# Nanobody design against an antibiotic biosynthesis monooxygenase from Actinomycetospora succinea

Target sequence: MYVIHIAVSLKPGRADEALRSLTDHIVPMSKQRPGFVKGTWYGDGESQGFALLTYSSRELAEQAAADISSTGPGADDPIALESVDVYAVQAEA

Starting nanobody: QVQLQESGGGLVQAGGSLRLSCAASGSILSFYEVGWYRQAPGKEREFVAAIESDGSTDYADSVKGRFTISRDNAKNTVYLQMNSLKPEDTAVYYCAVATWWSNRPGYWGQGTQVTVSS

Here is the predicted structure of the unmutated complex.
């Protein structure tokens, strides 16, 4: 299995909006993607956010990461993209 | 970045048909919701049709039964088949993509003119 690691920043004063967009759109969209296994979204709730998205294959993870990074959030969105990286899963507990 | 290009517009008589195409770089159209919108002179842009990644479709009431949205994943292209065209369908038609990041369309094409004469 492969993971996509995503880092974002939350725009000042817009953390609650970002967290609603996460639950209302980003999570459902992630669940519909081919090869999606699970996702964990975490952060400090005010300025930094992260996602660890697990995919069933390298190809599907790399395709999703490329699409996510090439589209990016819009100027009006409550978040800004910092990084997108793909790694192999080496162990789980 | 993602670029969208509409094609297939033109002049057609009422009752006629046109097929619009929306082509994109990369595979973005196969993974995201793609919509068609239209804007007539002096009016606000309005929703026409959308197709989701799972193939689910939605249509504005004014076009149901006359328009069909479809996707060809091999060509990374979305189509809008427009049948039984009316003068009221005259507008610039845009394709747009709502990405993983937002339910609002973030990428828009340049538009293609559709003119329906009586």
């Amino acid at each position: 299995m492969y993971v996509i690691h995503i880092a974002v920043s939350l725009k000042p004063g817009r953390a609650d909006e970002a967290l609603r967009s996460l639950t209302d759109h980003i999570v459902p969209m992630s669940k519909q993607r081919p090869g999606f296994v699970k996702g964990t979204w975490y952060g400090d709730g005010e300025s930094q956010g992260f996602a660890l998205l697990t995919y069933s294959s390298r190809e599907l993870a790399e395709q999703a990461a490329a699409d996510i990074s090439s589209t990016g959030p819009g100027a009006d969105d409550p978040i800004a993209l910092e990084s997108v990286d793909v790694y192999a899963v080496q162990a789980e507990a | 970045q993602v670029q969208l290009q509409e094609s297939g517009g033109g002049l057609v008589q009422a009752g006629g048909s046109l097929r619009l195409s929306c082509a994109a770089s990369g595979s973005i159209l196969s993974f995201y919701e793609v919509g068609w919108y239209r804007q007539a002179p002096g009016k606000e842009r309005e929703f026409v049709a959308a197709i989701e990644s799972d193939g689910s479709t939605d249509y504005a009431d004014s076009v149901k039964g006359r328009f069909t949205i479809s996707r060809d994943n091999a060509k990374n292209t979305v189509y809008l088949q427009m049948n039984s065209l009316k003068p009221e369908d005259t507008a610039v038609y845009y394709c747009a993509v709502a990405t993983w990041w937002s339910n609002r369309p973030g990428y828009w094409g340049q538009g293609t003119q559709v003119t329906v004469s009586s």

The starting nanobody met the target mainly through CDR3. Binder W100 and W101 lay among hydrophobic target residues, including I26, M29, I68 and I79, while the loop's backbone hydrogen-bonded to target H25. CDR1 reached target R33, P34, Q63 and D67.

All structures and binding outcomes here were computed, and none was measured. Residues are numbered sequentially along each chain, not by an antibody scheme. Mutations are always in the binder, and each variant was compared with the baseline, the best design up to that point.

## 1. E52A/N103T

In CDR2, E52 only grazed target Q32. In CDR3, N103 rested against target H25 and hydrogen-bonded to it through the backbone. The pair was predicted to be deleterious, and the starting design remained the baseline. No reliable complex emerged. Threonine's branching may have strained the loop, but the loss of E52 could also have been responsible.

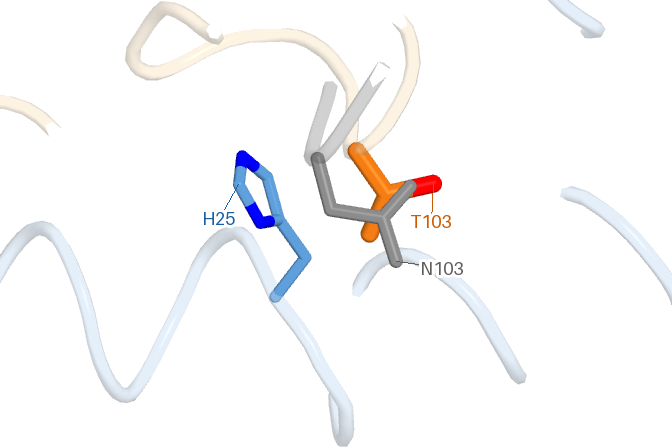
N103T beside target H25, with the old side chain gray, the new one orange and target residues blue. In every panel, a dashed line is a polar contact in that particular model; the discussion ignores those that don't recur across predictions.

## 2. E52F/W100F

This variant replaced the peripheral E52 along with W100, which touched target I6, I26, M29 and I68 and hydrogen-bonded to target S30 and H25. The prediction was deleterious, so neither mutation was kept. The binder could not be placed with confidence. Phenylalanine lacks tryptophan's reach and ring NH, which may have mattered, though the added bulk at 52 was not tested separately.

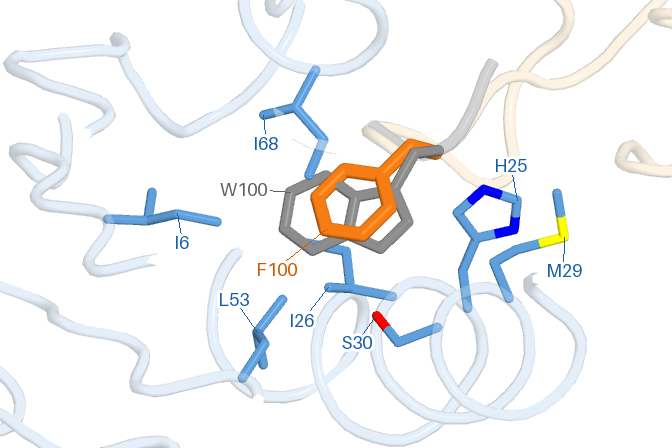
W100F among target I6, H25, I26, M29, S30, L53 and I68.

## 3. S53F/W100R

S53 in CDR2 made only glancing contact with target Q32, while W100 occupied the hydrophobic pocket around target I26 and I68. Together the mutations were predicted to be beneficial, and both entered the baseline.

The binder shifted. F53 covered target P28, M29 and Q32, a surface whose proline ring and methionine suit an aromatic partner. R100 lay along target I26 and M29 and made a backbone hydrogen bond to target S21, although its charge came near that of target R33. Binder Y32 moved from target D67 to H25, W101 gained target I26, and F31 left target P34 and Q63. The new arrangement probably outweighed the lost tryptophan contacts, but neither mutation could be credited alone.

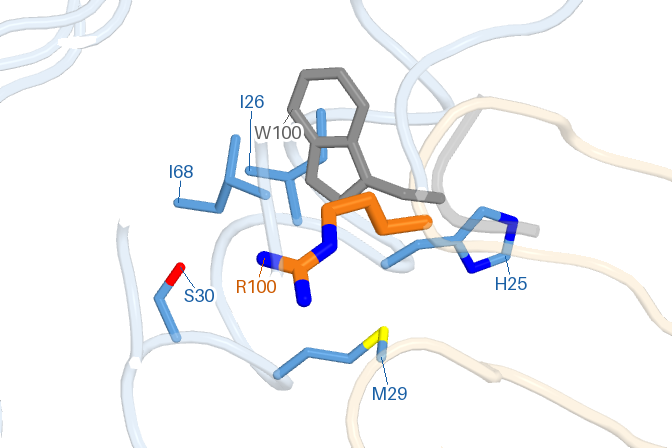
W100R near target H25, I26, M29, S30 and I68, with the old binder laid onto the new pose.

## 4. S30H/N103P

Binder S30 in CDR1 now touched target T71, and N103 hydrogen-bonded to target H25. This combination was predicted to be beneficial and became the baseline.

H30 sat against target D67 and hydrogen-bonded to it, a natural pairing of imidazole and carboxylate. P103 met target E17 and R20, and binder T99 gained a backbone hydrogen bond to target H25. Proline may have steadied CDR3, though the gain could have come from either mutation.

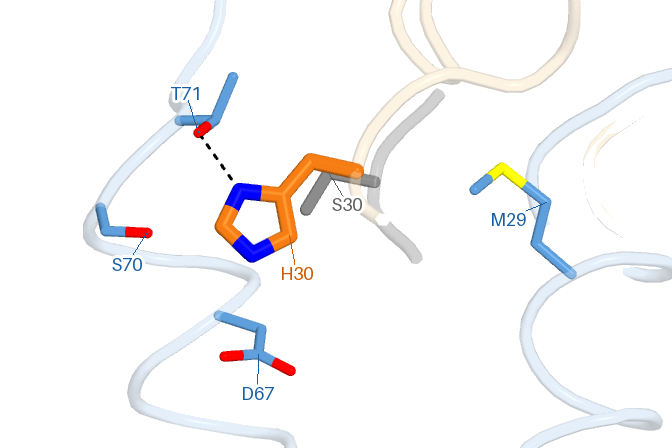
Binder S30H with target M29, D67, S70 and T71.

## 5. H30S/D54N

H30 supplied the hydrogen bond to target D67, whereas D54 in CDR2 had no lasting target contact. The result was a deleterious prediction, and the baseline stood.

Binder S30 returned to target T71, and N54 just brushed target Q32. Binder S27 took up a hydrogen bond to target D67, but T99 and S102 lost backbone bonds to target H25 and S21 respectively, and W101 left target I68. This suggested that H30 helped to hold CDR3 in position, although D54N may have contributed.

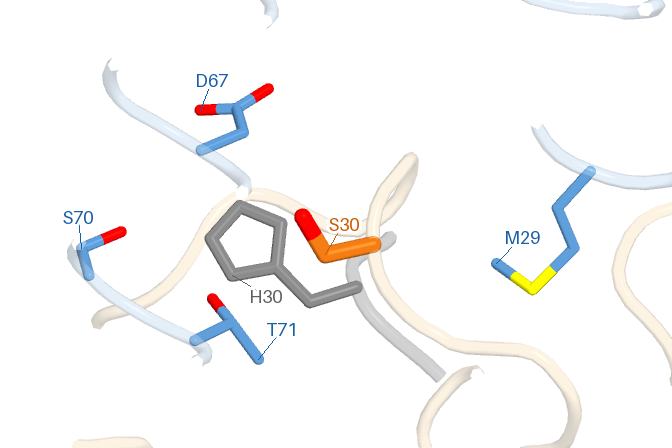
H30S with target M29, D67, S70 and T71.

## 6. H30S/F53S

Two serines replaced H30, the partner of target D67, and F53, which covered target P28, M29 and Q32. They were predicted to be strongly deleterious and were discarded.

The binder moved, leaving its S30 without a steady partner and S53 with a hydrogen bond to target Q32. Binder Y32 lost target H25, and R100 lost target S21 and I26. R100 therefore appeared unable to maintain the arrangement without the flanking rings.

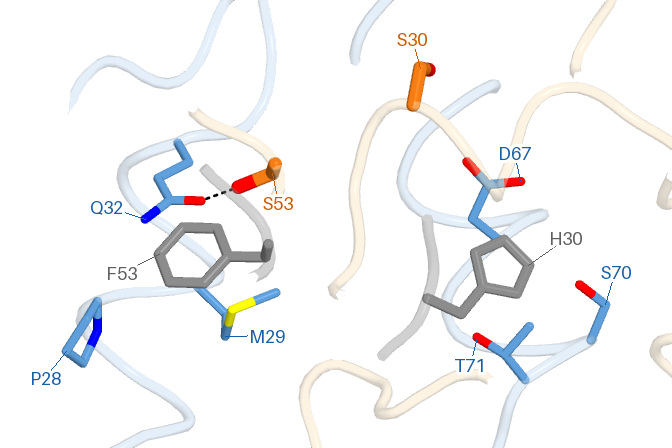
F53S and H30S with target P28, M29, Q32, D67, S70 and T71.

## 7. L29I/H30Y

Both mutations fell in CDR1, where L29 skimmed target M29 and H30 bonded to target D67. A strongly deleterious prediction left the baseline unchanged, and no dependable binding mode was found. Tyrosine can donate a hydrogen bond, but its greater length may have been a poor match for D67. Branching at 29 could also have disturbed the loop.

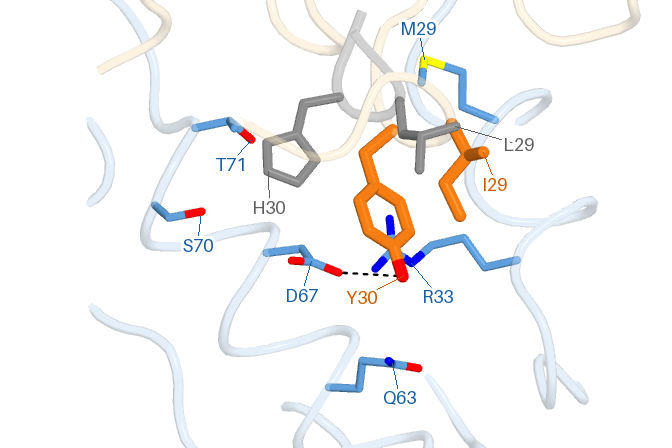
H30Y and L29I with target M29, R33, Q63, D67, S70 and T71.

## 8. R100K/S102I

R100 lay along target I26 and M29, with a backbone bond to target S21. S102 made backbone bonds to target S21 and H25. Replacing both was predicted to be strongly deleterious, and the variant was dropped. Its placement on the target was uncertain. Lysine preserved the charge, but a branched isoleucine may have crowded the close backbone approach to the helix.

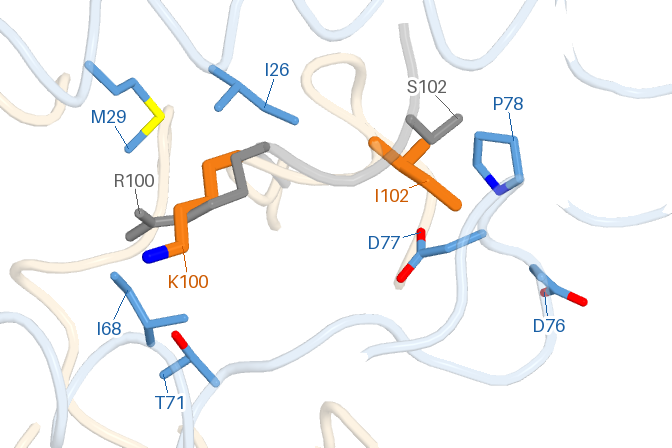
R100K and S102I with target I26, M29, I68, T71, D76, D77 and P78.

## 9. F53W/R100K

This variant enlarged the ring over target P28, M29 and Q32 and exchanged the arginine beside target I26 and M29 for lysine. It was predicted to be strongly deleterious and was not retained.

W53 and K100 still touched those residues. However, binder positions 100 and 102 lost their backbone bonds to target S21, H30 lost its bond to target D67, and binder R104 approached the like-charged target R20. Even conservative replacements seemed able to upset the hydrogen-bond geometry, though their separate effects were unresolved.

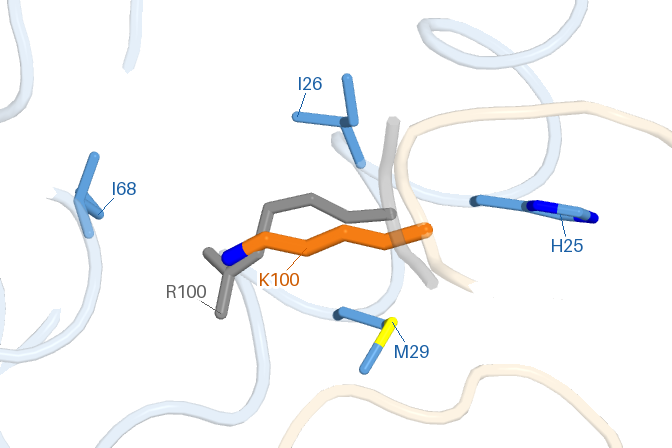
R100K with target H25, I26, M29 and I68.

## 10. D54G/R100W

D54 had no consistent partner, and R100 contacted target S21, I26 and M29. Glycine at 54 with the original tryptophan at 100 was predicted to be strongly deleterious, so the baseline held.

The binder shifted as W100 recovered its starting contacts, including target I6, I68 and S30, while G54 grazed target Q32. H30 lost target D67, and binder Y32 swung from target H25 to D67. Filling the pocket from position 100 apparently competed with the baseline's CDR1 contacts, although glycine may also have loosened CDR2.

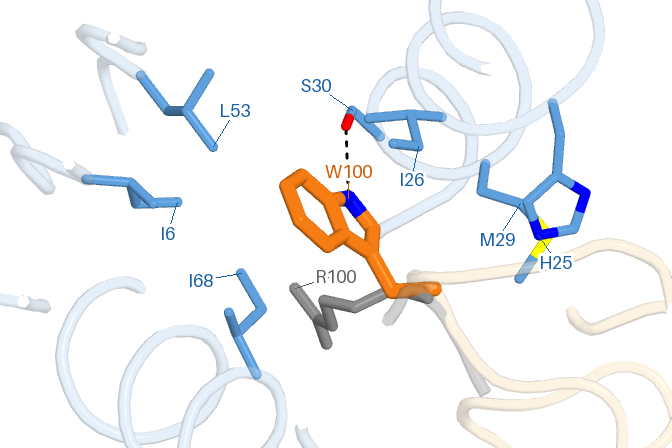
R100W among target I6, H25, I26, M29, S30, L53 and I68, with the old binder laid onto the new pose.

## 11. F53S/R100F

F53 covered target P28, M29 and Q32, and R100 ran beside target I26 and M29. These mutations too were set aside, with a strongly deleterious prediction.

In a shifted complex, S53 hydrogen-bonded to target Q32, while F100 touched target I26, S30 and I68 and made a backbone bond to target H25. H30 lost target D67, and binder Y32 lost target H25. Both losses had also accompanied W100, suggesting that an aromatic residue here drew the binder into a less favorable orientation.

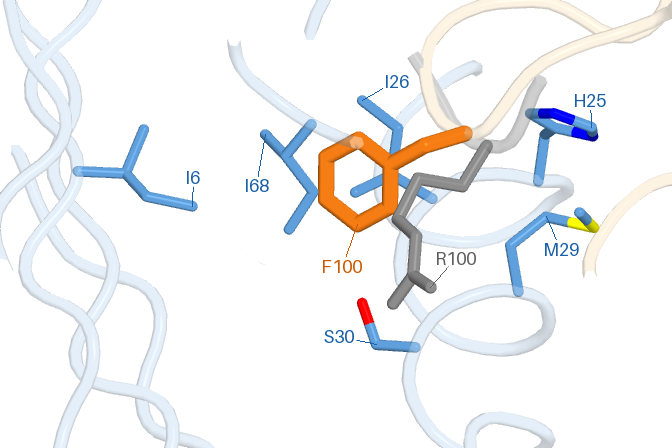
R100F among target I6, H25, I26, M29, S30 and I68, with the old binder laid onto the new pose.

## 12. H30S/R100F

Here F53 was retained, while H30 at target D67 and R100 at target S21, I26 and M29 were replaced. The effect was predicted to be strongly deleterious, and the baseline stayed.

The binder again shifted, with F100 making the same contacts as in the preceding variant and binder S30 finding no stable partner. Although unchanged, F53 lost target P28 and M29. Its fit therefore seemed to depend on how the other loops oriented the nanobody.

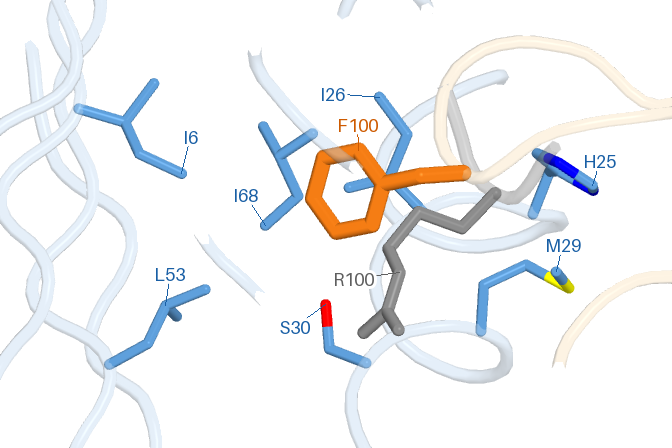
R100F among target I6, H25, I26, M29, S30, L53 and I68, with the old binder laid onto the new pose.

## 13. Y32D/R100Q

Binder Y32 in CDR1 rested against target H25 and M29, next to R100's contacts with target I26 and M29. This pair was predicted to be strongly deleterious and was not carried forward. No trustworthy complex was obtained. A short, charged aspartate was probably a poor substitute for a ring against methionine, while glutamine's own effect remained unknown.

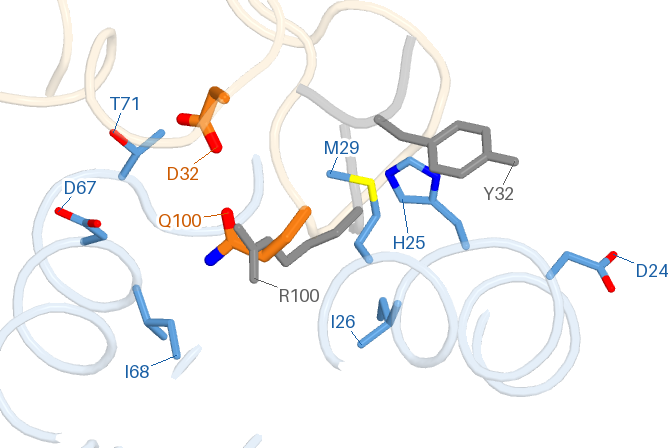
R100Q and Y32D with target D24, H25, I26, M29, D67, I68 and T71.

## 14. F53I/Y107G

F53 lay over target P28, M29 and Q32, while Y107 in CDR3 lightly touched target G74 and D77. The baseline survived, as the pair was predicted to be strongly deleterious. The binder had no well-defined position. Isoleucine lacks a flat aromatic face, and glycine may have made the base of CDR3 too flexible.

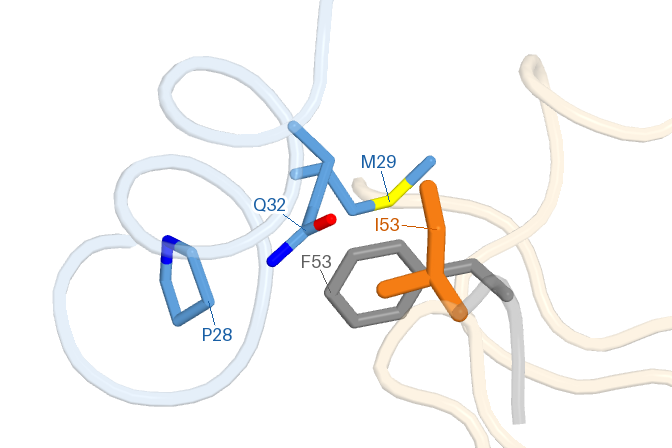
F53I beside target P28, M29 and Q32.

## 15. F53L/S102Q

Leucine replaced the ring over target P28, M29 and Q32, and glutamine replaced the serine whose backbone bonded to target S21 and H25. The prediction was strongly deleterious, and neither was adopted. With no credible complex, the cause remained uncertain. Hydrophobicity alone may have been insufficient at 53, or position 102 may have lacked room for a larger residue.

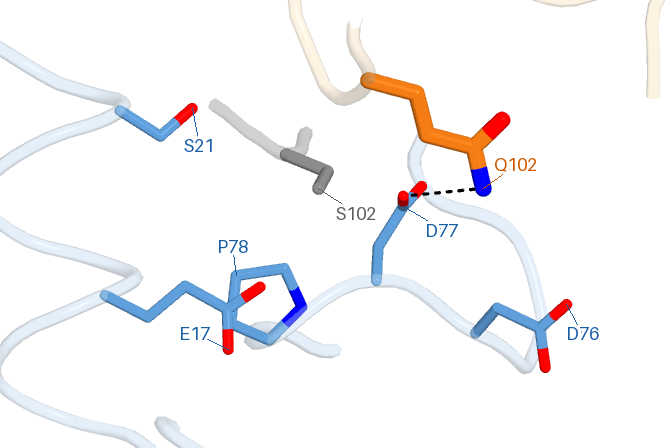
S102Q with target E17, S21, D76, D77 and P78.

## 16. Y32Q/W101F

Binder Y32 touched target H25 and M29. W101 sat among target I26, I68, G72, P73, D77 and I79 and hydrogen-bonded to the backbone of target T71. Changing both was predicted to be strongly deleterious, leaving the baseline in place. No convincing binding mode remained. Phenylalanine would fill less of the pocket and lacks the indole NH, while glutamine would give up the ring against M29.

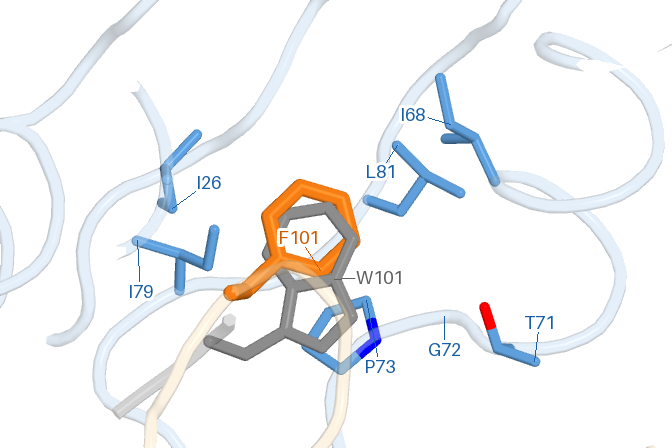
W101F among target I26, I68, T71, G72, P73, I79 and L81.

## The best design and what the target favors

Final nanobody: QVQLQESGGGLVQAGGSLRLSCAASGSILHFYEVGWYRQAPGKEREFVAAIEFDGSTDYADSVKGRFTISRDNAKNTVYLQMNSLKPEDTAVYYCAVATRWSPRPGYWGQGTQVTVSS

Variant 4, carrying S30H/S53F/W100R/N103P, was the best overall. Its mutations were predicted to be strongly beneficial relative to the start, and its modelled interface was moderately confident.

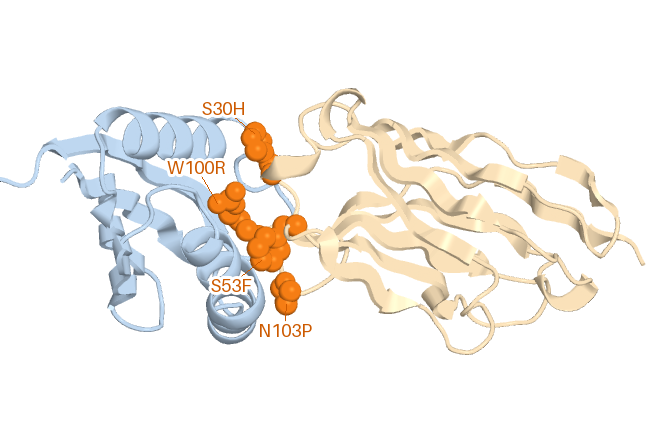
The final complex, with the target pale blue, the binder pale orange and side chains that differ from the start as orange spheres.

The predictions favored a binder whose loops all engaged the target's helical face. In CDR3, they favored tryptophan at 101 in the pocket around target I26, I68, P73 and I79, with arginine at 100 along target I26 and M29. Backbone hydrogen bonds from binder T99, R100 and S102 held the loop against target S21 and H25, and P103 met target E17 and R20. On the flanks, the preferred binder residues were histidine at 30 for target D67, tyrosine at 32 for target H25 and M29, and phenylalanine at 53 for target P28, M29 and Q32.

In this arrangement, the predictions argued against aromatic residues or lysine at 100, larger side chains at 102, and replacing the rings at 30, 32, 53 or 101. Because every variant combined two mutations, these preferences remain inferences, best supported at the repeatedly varied positions 30, 53 and 100.